The target is a Fido domain-containing protein from Enterococcus.

Target sequence: MTIYLSEKQIIKMNVVLIKSQTPNEEIGLRDPSGLAMAVKQPQQIVFSKELYPSMEEKAAILLINLIKKHPFHNANKRTAFMATDVFFKLNHYETFFEQNQTIAFLVHIAKYDENKFDTLKRSTSDYLRKYTRKS

Starting minibinder: MKEYTLEDFKKLLEKVREKYGEEAAEVLKDEMEEAIKEPPEDFIVLALIVEFLLDNKPIIKKL

Co-folded model of the target and the binder:
Amino acid sequence: MTIYLSEKQIIKMNVVLIKSQTPNEEIGLRDPSGLAMAVKQPQQIVFSKELYPSMEEKAAILLINLIKKHPFHNANKRTAFMATDVFFKLNHYETFFEQNQTIAFLVHIAKYDENKFDTLKRSTSDYLRKYTRKS
Amino acid sequence: MKEYTLEDFKKLLEKVREKYGEEAAEVLKDEMEEAIKEPPEDFIVLALIVEFLLDNKPIIKKL
Repeated sequence: MTIYLSEKQIIKMNVVLIKSQTPNEEIGLRDPSGLAMAVKQPQQIVFSKELYPSMEEKAAILLINLIKKHPFHNANKRTAFMATDVFFKLNHYETFFEQNQTIAFLVHIAKYDENKFDTLKRSTSDYLRKYTRKS
Repeated sequence: MKEYTLEDFKKLLEKVREKYGEEAAEVLKDEMEEAIKEPPEDFIVLALIVEFLLDNKPIIKKL
């Protein structure tokens, strides 16, 4: 059974990242409903079936929404990266994300055309699958 | 699920102090004290947060 992250846990990630790396940045939620949606989507059920059945699909929709919905004032991409890494490890996966490569991929997500969302979901899932392994 | 003891977390916290300084370590110590009052998975998530910070370089530039 998949262990999901809560809003409180993701807020904690954002706070810790800012205080440890960029303490002069404002802490806070810009869009609380956007955070709630991002947290909820990975576990969405439609017609008694998981909308995102695989771990990489669940993690991909979480990652994309944290970036696209921009729920925090600062550190949205850093929070999204950490949340993704923690989500996999919490669910008994190992991660092998190279930091510079992954940051570049997150920037790509942020700039990607939202009219092609299915393509973005697939490419993001593929990236995550490539750099994770079930333990 | 990986199991973390308080002693495991103390070791992680000392590594954070070395890498990021006293203020960062105190923030994480305060978060740990709050996590003890919450469900056990919060403590595990906090430990994984700390491991992320130790495994990766600070991302200071605006993305």

Every structure and binding outcome here comes from prediction, and nothing has been measured.

## Variant 1: F52H/L63F

What does F52H/L63F do, changing the binder's third helix and its last residue?

Prediction: The modelled interface is essentially unchanged, and the starting design remains the running best.

Like the phenylalanine it replaces, H52 lies against target F81, M82 and D85, and its polar ring adds a hydrogen bond to D85. F63 stays beside target K77 and I103 but loses the backbone hydrogen bond to K77. The substitutions may offset each other, or both may matter little.

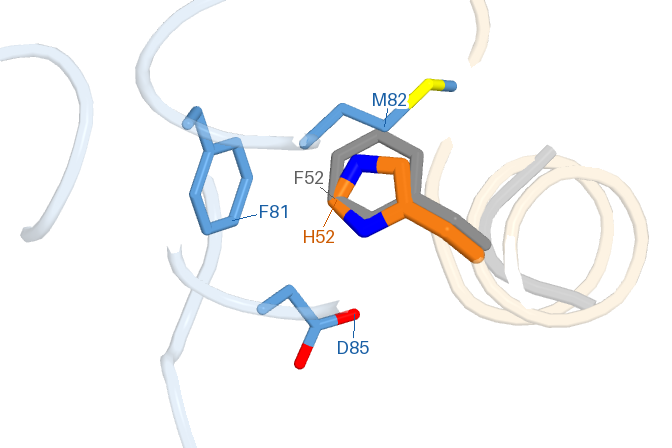
F52H beside target F81, M82 and D85, with the old side chain in gray, the new one in orange and target residues in blue. The close-ups each come from a single predicted structure, whose polar contacts are dashed; the description keeps to bonds found in a majority of the models.

## Variant 2: L53F/I59V

How does L53F/I59V fare, enlarging one side chain in helix 3 and shortening another?

Prediction: Predicted binding is weaker, so neither substitution is kept.

L53 touches target M82, while the larger F53 also reaches V16, L17 and Q21. Binder I59 rests against target R78, Q99 and I103, with backbone hydrogen bonds to Q21 and R78. Of those partners, V59 retains only I103. The ring might displace this end of the binder, or valine might hold it less well.

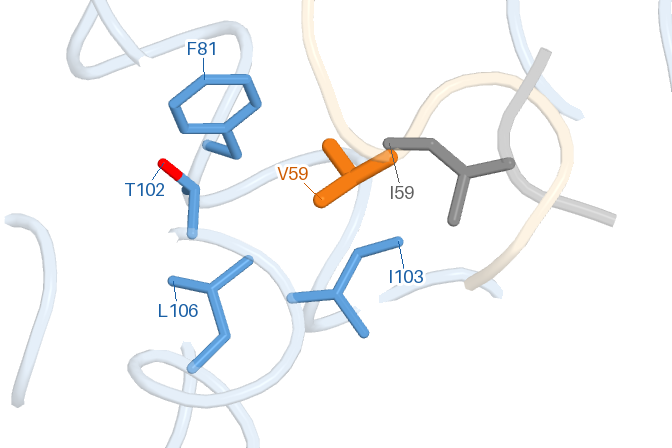
I59V with target F81, T102, I103 and L106, the old binder laid onto the new pose.

## Variant 3: N56Y/K62R

What follows from N56Y/K62R, both in helix 3?

Prediction: The modelled interface improves greatly, and this variant becomes the running best.

N56 only grazes target F81 and Q99, whereas tyrosine settles against both, offering a broad ring to an aromatic neighbor. Binder D55 also gains a salt bridge to target K89. Neither lysine nor arginine at 62 makes a lasting contact here, so Y56 is the likelier contributor, though it is not tested alone.

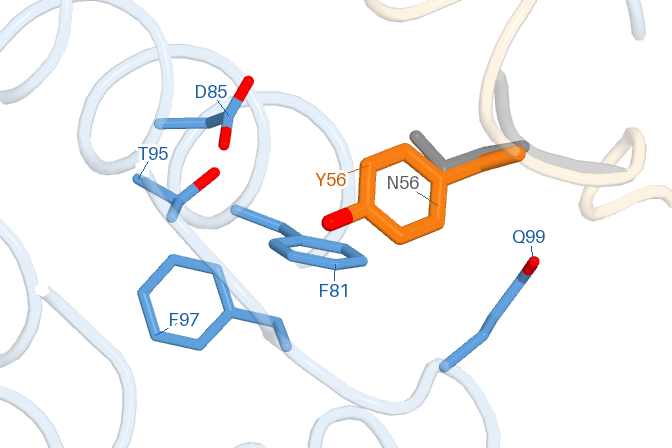
N56Y among target F81, D85, T95, F97 and Q99.

## Variant 4: D42P

What happens with D42P, near the start of helix 3?

Prediction: Proline is predicted to destabilize the complex severely and is dropped.

D42 hydrogen-bonds to target Q9, while P42 has no consistent partner. Farther along the helix, binder I49 loses target V16. Proline restricts the backbone and lacks an amide hydrogen, so a change in how the helix sits may matter more than the missing bond.

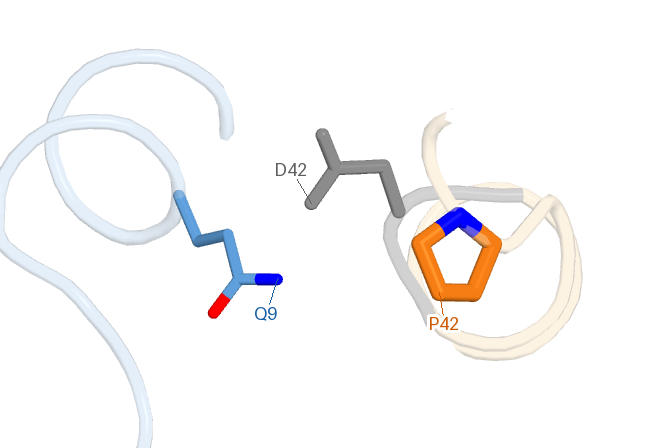
D42P near target Q9.

## Variant 5: E31K/E38R/R62M

How does the complex respond to E31K/E38R/R62M, spanning helix 2, the following loop and helix 3?

Prediction: The combination is expected to reduce affinity sharply, leaving the running best in place.

E31 lies along target K12 and forms a salt bridge with it, but K31 hardly meets that residue. E38 has no stable contact in the running best, and R38 brings a positive charge close to target K8. M62 merely brushes target R78. Repulsion from the target's lysines is a plausible explanation.

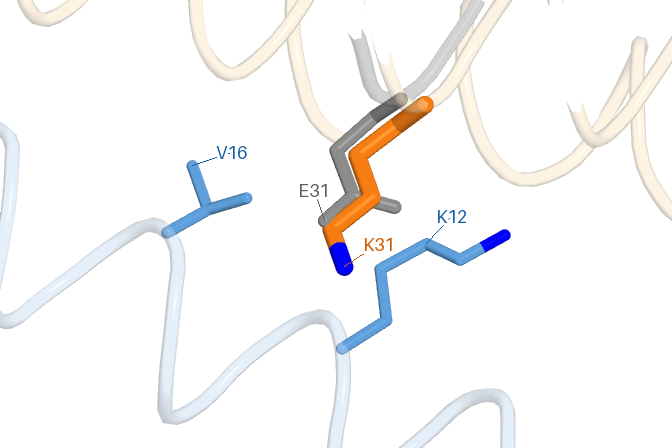
E31K beside target K12 and V16.

## Variant 6: I49M/F52T

What is the effect of I49M/F52T, in the middle of helix 3?

Prediction: The modelled interface deteriorates, and the pair is set aside.

M49 covers the same target residues as isoleucine: K12, M13, V16 and M82. The small T52 gives up target F81, keeps M82 and D85, and hydrogen-bonds to D85. Downstream, binder P58 leaves target Q21, and I59 loses its backbone bonds to Q21 and R78. These changes do not single out either substitution.

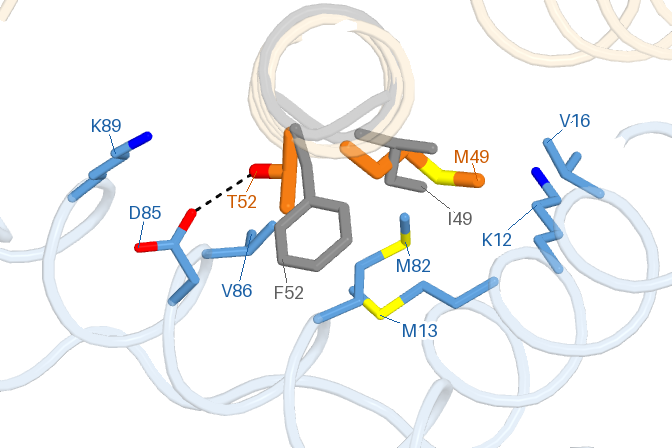
I49M and F52T with target K12, M13, V16, M82, D85, V86 and K89.

## Variant 7: Y20T/E31F/L63D

Where does Y20T/E31F/L63D lead, altering helix 1, helix 2 and the C-terminus?

Prediction: This set is computed to be unfavorable and is not carried forward.

T20 preserves tyrosine's contact with target S20. F31 spreads over target K12, V15 and V16 but cannot form the salt bridge. D63 leaves target I103, hydrogen-bonds to the backbone from A75 through R78, and pairs with the charge of R78. These new polar contacts may not repay the losses, particularly as aspartate must shed water to make them.

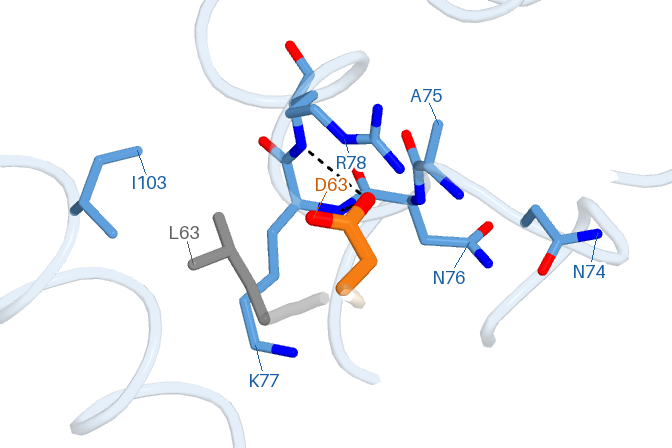
L63D with target N74, A75, N76, K77, R78 and I103.

## Variant 8: L53D

What does L53D do on its own in helix 3?

Prediction: Predicted binding is much weaker, so leucine stays.

L53 makes a nonpolar contact with target M82. D53 loses it and only skims target Q21. Binder Y20 and A24 also lose target S20, and L28 loses V16. A charge beside this hydrophobic patch is probably costly, and the disturbance seems to spread to the neighboring helices.

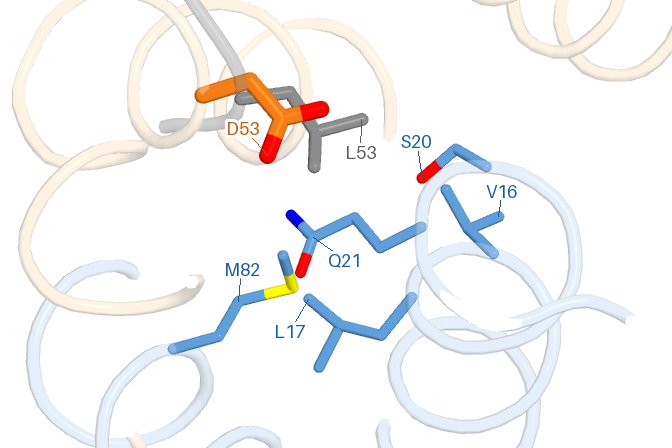
L53D amid target V16, L17, S20, Q21 and M82.

## Variant 9: Y20V/L48I

How do the beta-branched side chains of Y20V/L48I fare in helices 1 and 3?

Prediction: The modelled interface deteriorates markedly, and both are discarded.

V20 no longer reaches target S20 as tyrosine does. I48 meets the same target residues as leucine: V86, K89 and L90. Branching next to the backbone generally suits helices less well and could alter the fit, but the contacts alone hardly explain so large an effect.

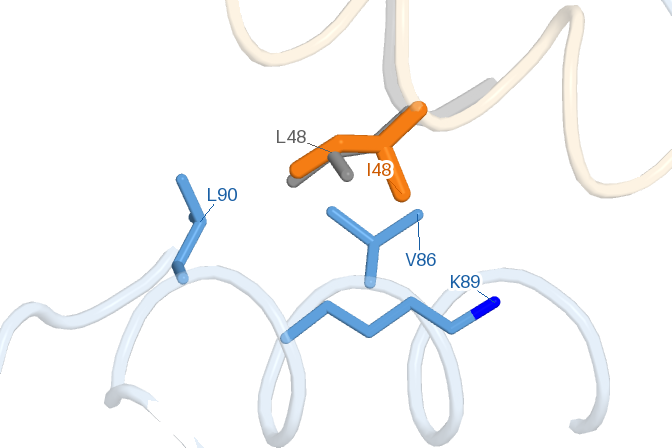
L48I against target V86, K89 and L90.

## Variant 10: L48F/F52M

What if L48F/F52M moves the aromatic ring one turn earlier in helix 3?

Prediction: The move is computed to be highly unfavorable, and the running best stands.

F48 still faces target V86, K89 and L90, while M52 trades target F81 for V86. The salt bridge from binder D55 to target K89 disappears, as does the contact between Y56 and target Q99. A bulky ring at 48 may shift the helix, although M52 could share responsibility.

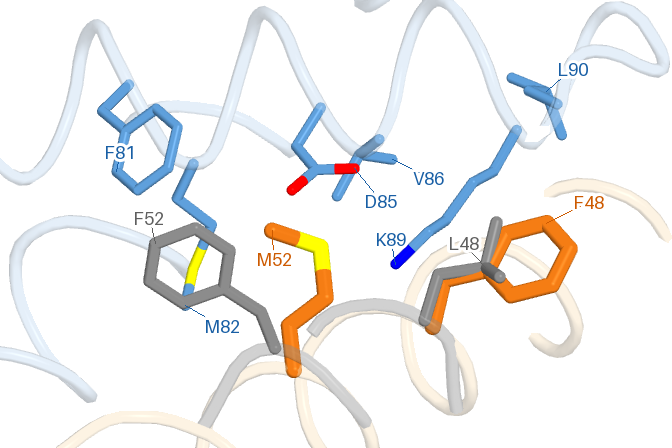
F52M and L48F with target F81, M82, D85, V86, K89 and L90.

## Variant 11: I60S

What comes of I60S, late in helix 3?

Prediction: Predicted binding is about the same, and serine is not adopted.

I60 is only marginally in contact with target Q21 and T22, and S60 has no regular partner. Binder L63 switches its backbone hydrogen bond from target K77 to N76. Isoleucine apparently contributes little here.

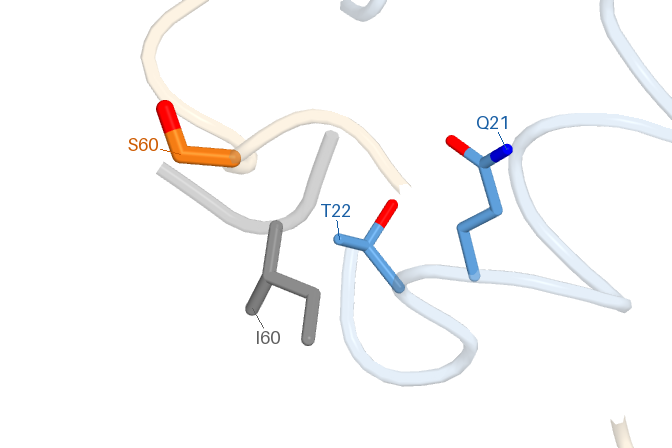
I60S near target Q21 and T22.

## Variant 12: V27T/I49M/I60L

How does V27T/I49M/I60L affect helices 2 and 3?

Prediction: The trio is predicted to stabilize the complex and becomes the new running best.

T27 keeps valine's contact with target K19, and M49 again covers K12, M13, V16 and M82. L60 sits against target Q21 more fully than isoleucine does, perhaps because its branch lies farther from the backbone. No substitution can take sole credit. The backbone bonds from binder I59 to target Q21 and R78 vanish, as in variant 6, so they appear dispensable.

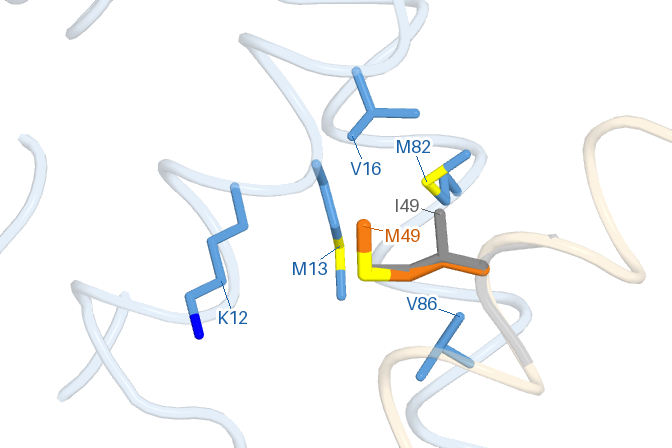
I49M surrounded by target K12, M13, V16, M82 and V86.

## Variant 13: K61D

What does the charge reversal K61D do near the end of helix 3?

Prediction: It is expected to enhance affinity and joins the running best.

K61 sits at the fringe of target T22 and R78, whereas D61 hydrogen-bonds to Q21. Removing a positive charge near R78 may also help. Binder Y56 leaves target Q99 and gains hydrogen bonds to T95 and the backbone of F97. The bond between binder D42 and target Q9 is lost, suggesting that its absence alone does not explain variant 4.

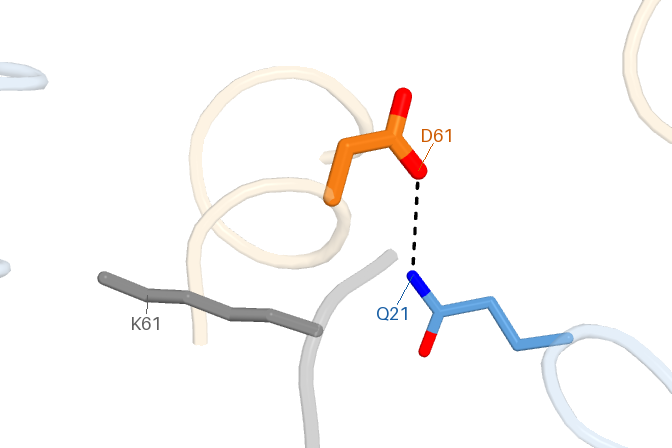
K61D with target Q21, the old binder laid onto the new pose.

## Variant 14: L46V

How does L46V, a shortening early in helix 3, turn out?

Prediction: Valine is predicted to destabilize the complex substantially, so L46 is retained.

Neither residue has a persistent target contact, and the interface offers no direct explanation. Leucine may support the binder's own core or helix in a way that the smaller, beta-branched valine cannot.

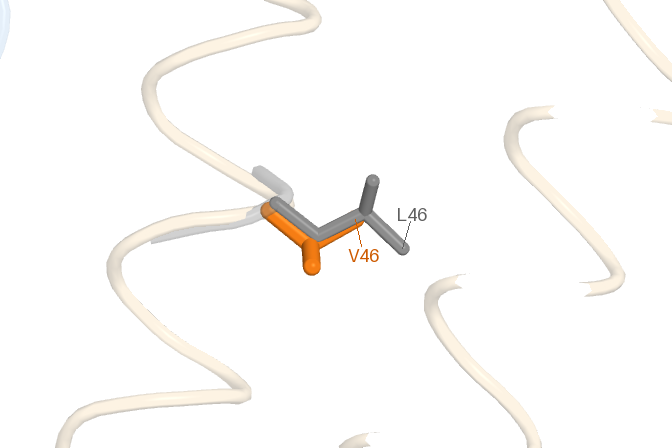
L46V, with no target residue close enough to be drawn.

## Variant 15: P58G

What results when P58G replaces a rigid residue in helix 3 with a flexible one?

Prediction: The modelled interface holds roughly level, and proline stays.

Both residues make only glancing contact with target Q99. Binder R62, which engages Q99 and hydrogen-bonds to it in the running best, loses those interactions. Neither they nor proline's rigidity seem essential.

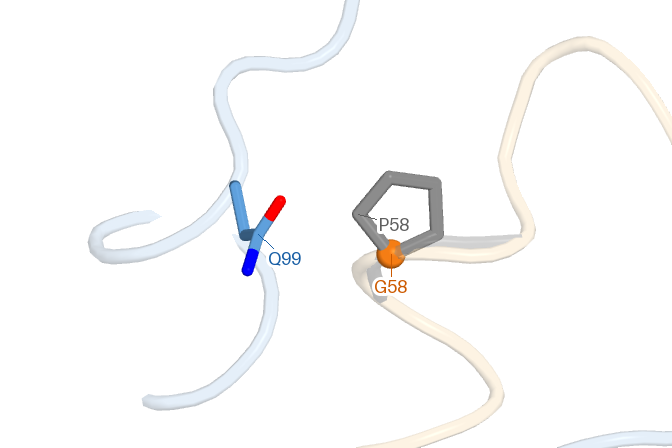
P58G beside target Q99.

## Variant 16: F52T

What does F52T do alone in the current running best?

Prediction: The substitution is computed to be about neutral, and phenylalanine remains.

This time T52 keeps the contacts with target F81, M82 and D85 while hydrogen-bonding to D85, which may compensate for its smaller surface. M49 is present here too, so the setback in variant 6 seems to depend on the surrounding design.

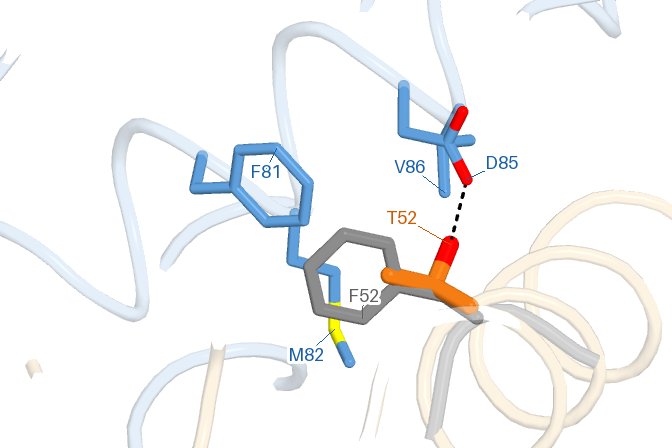
F52T with target F81, M82, D85 and V86.

## The overall best design

Variant 13 is the overall best, carrying V27T/I49M/N56Y/I60L/K61D/K62R. Its interface is modelled with confidence, and its predicted binding is much stronger than the starting design's.

Final sequence: MKEYTLEDFKKLLEKVREKYGEEAAETLKDEMEEAIKEPPEDFIVLALMVEFLLDYKPILDRL

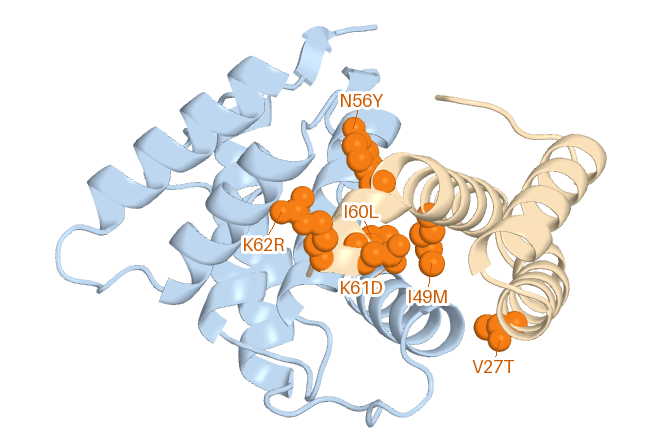
The whole final complex, with the target in pale blue, the binder in pale orange and side chains that differ from the start as orange spheres.

## What this target wants

The predictions favor a nonpolar face on binder helix 3: leucine at 48 against target V86, K89 and L90, methionine or isoleucine at 49 against M13, V16 and M82, and leucine at 53 against M82. They also favor tyrosine at 56, with its ring against target F81 and F97 and hydrogen bonds to T95 and the F97 backbone. Position 52 is more permissive, accepting phenylalanine or, in some settings, a polar residue that bonds to target D85.

Around that face, the best models place acidic side chains at 31 for target K12, at 55 for K89 and at 61 for Q21. Nonpolar residues at 59, 60 and 63 cover target F81, L17 and I103, respectively, and Y20 rests against target S20.

The predictions argue most clearly against aspartate at 53, proline at 42 and valine at 46, even though that last position does not contact the target. Evidence from combined substitutions also discourages positive charges facing target K8 and K12, and replacing Y20 or L48.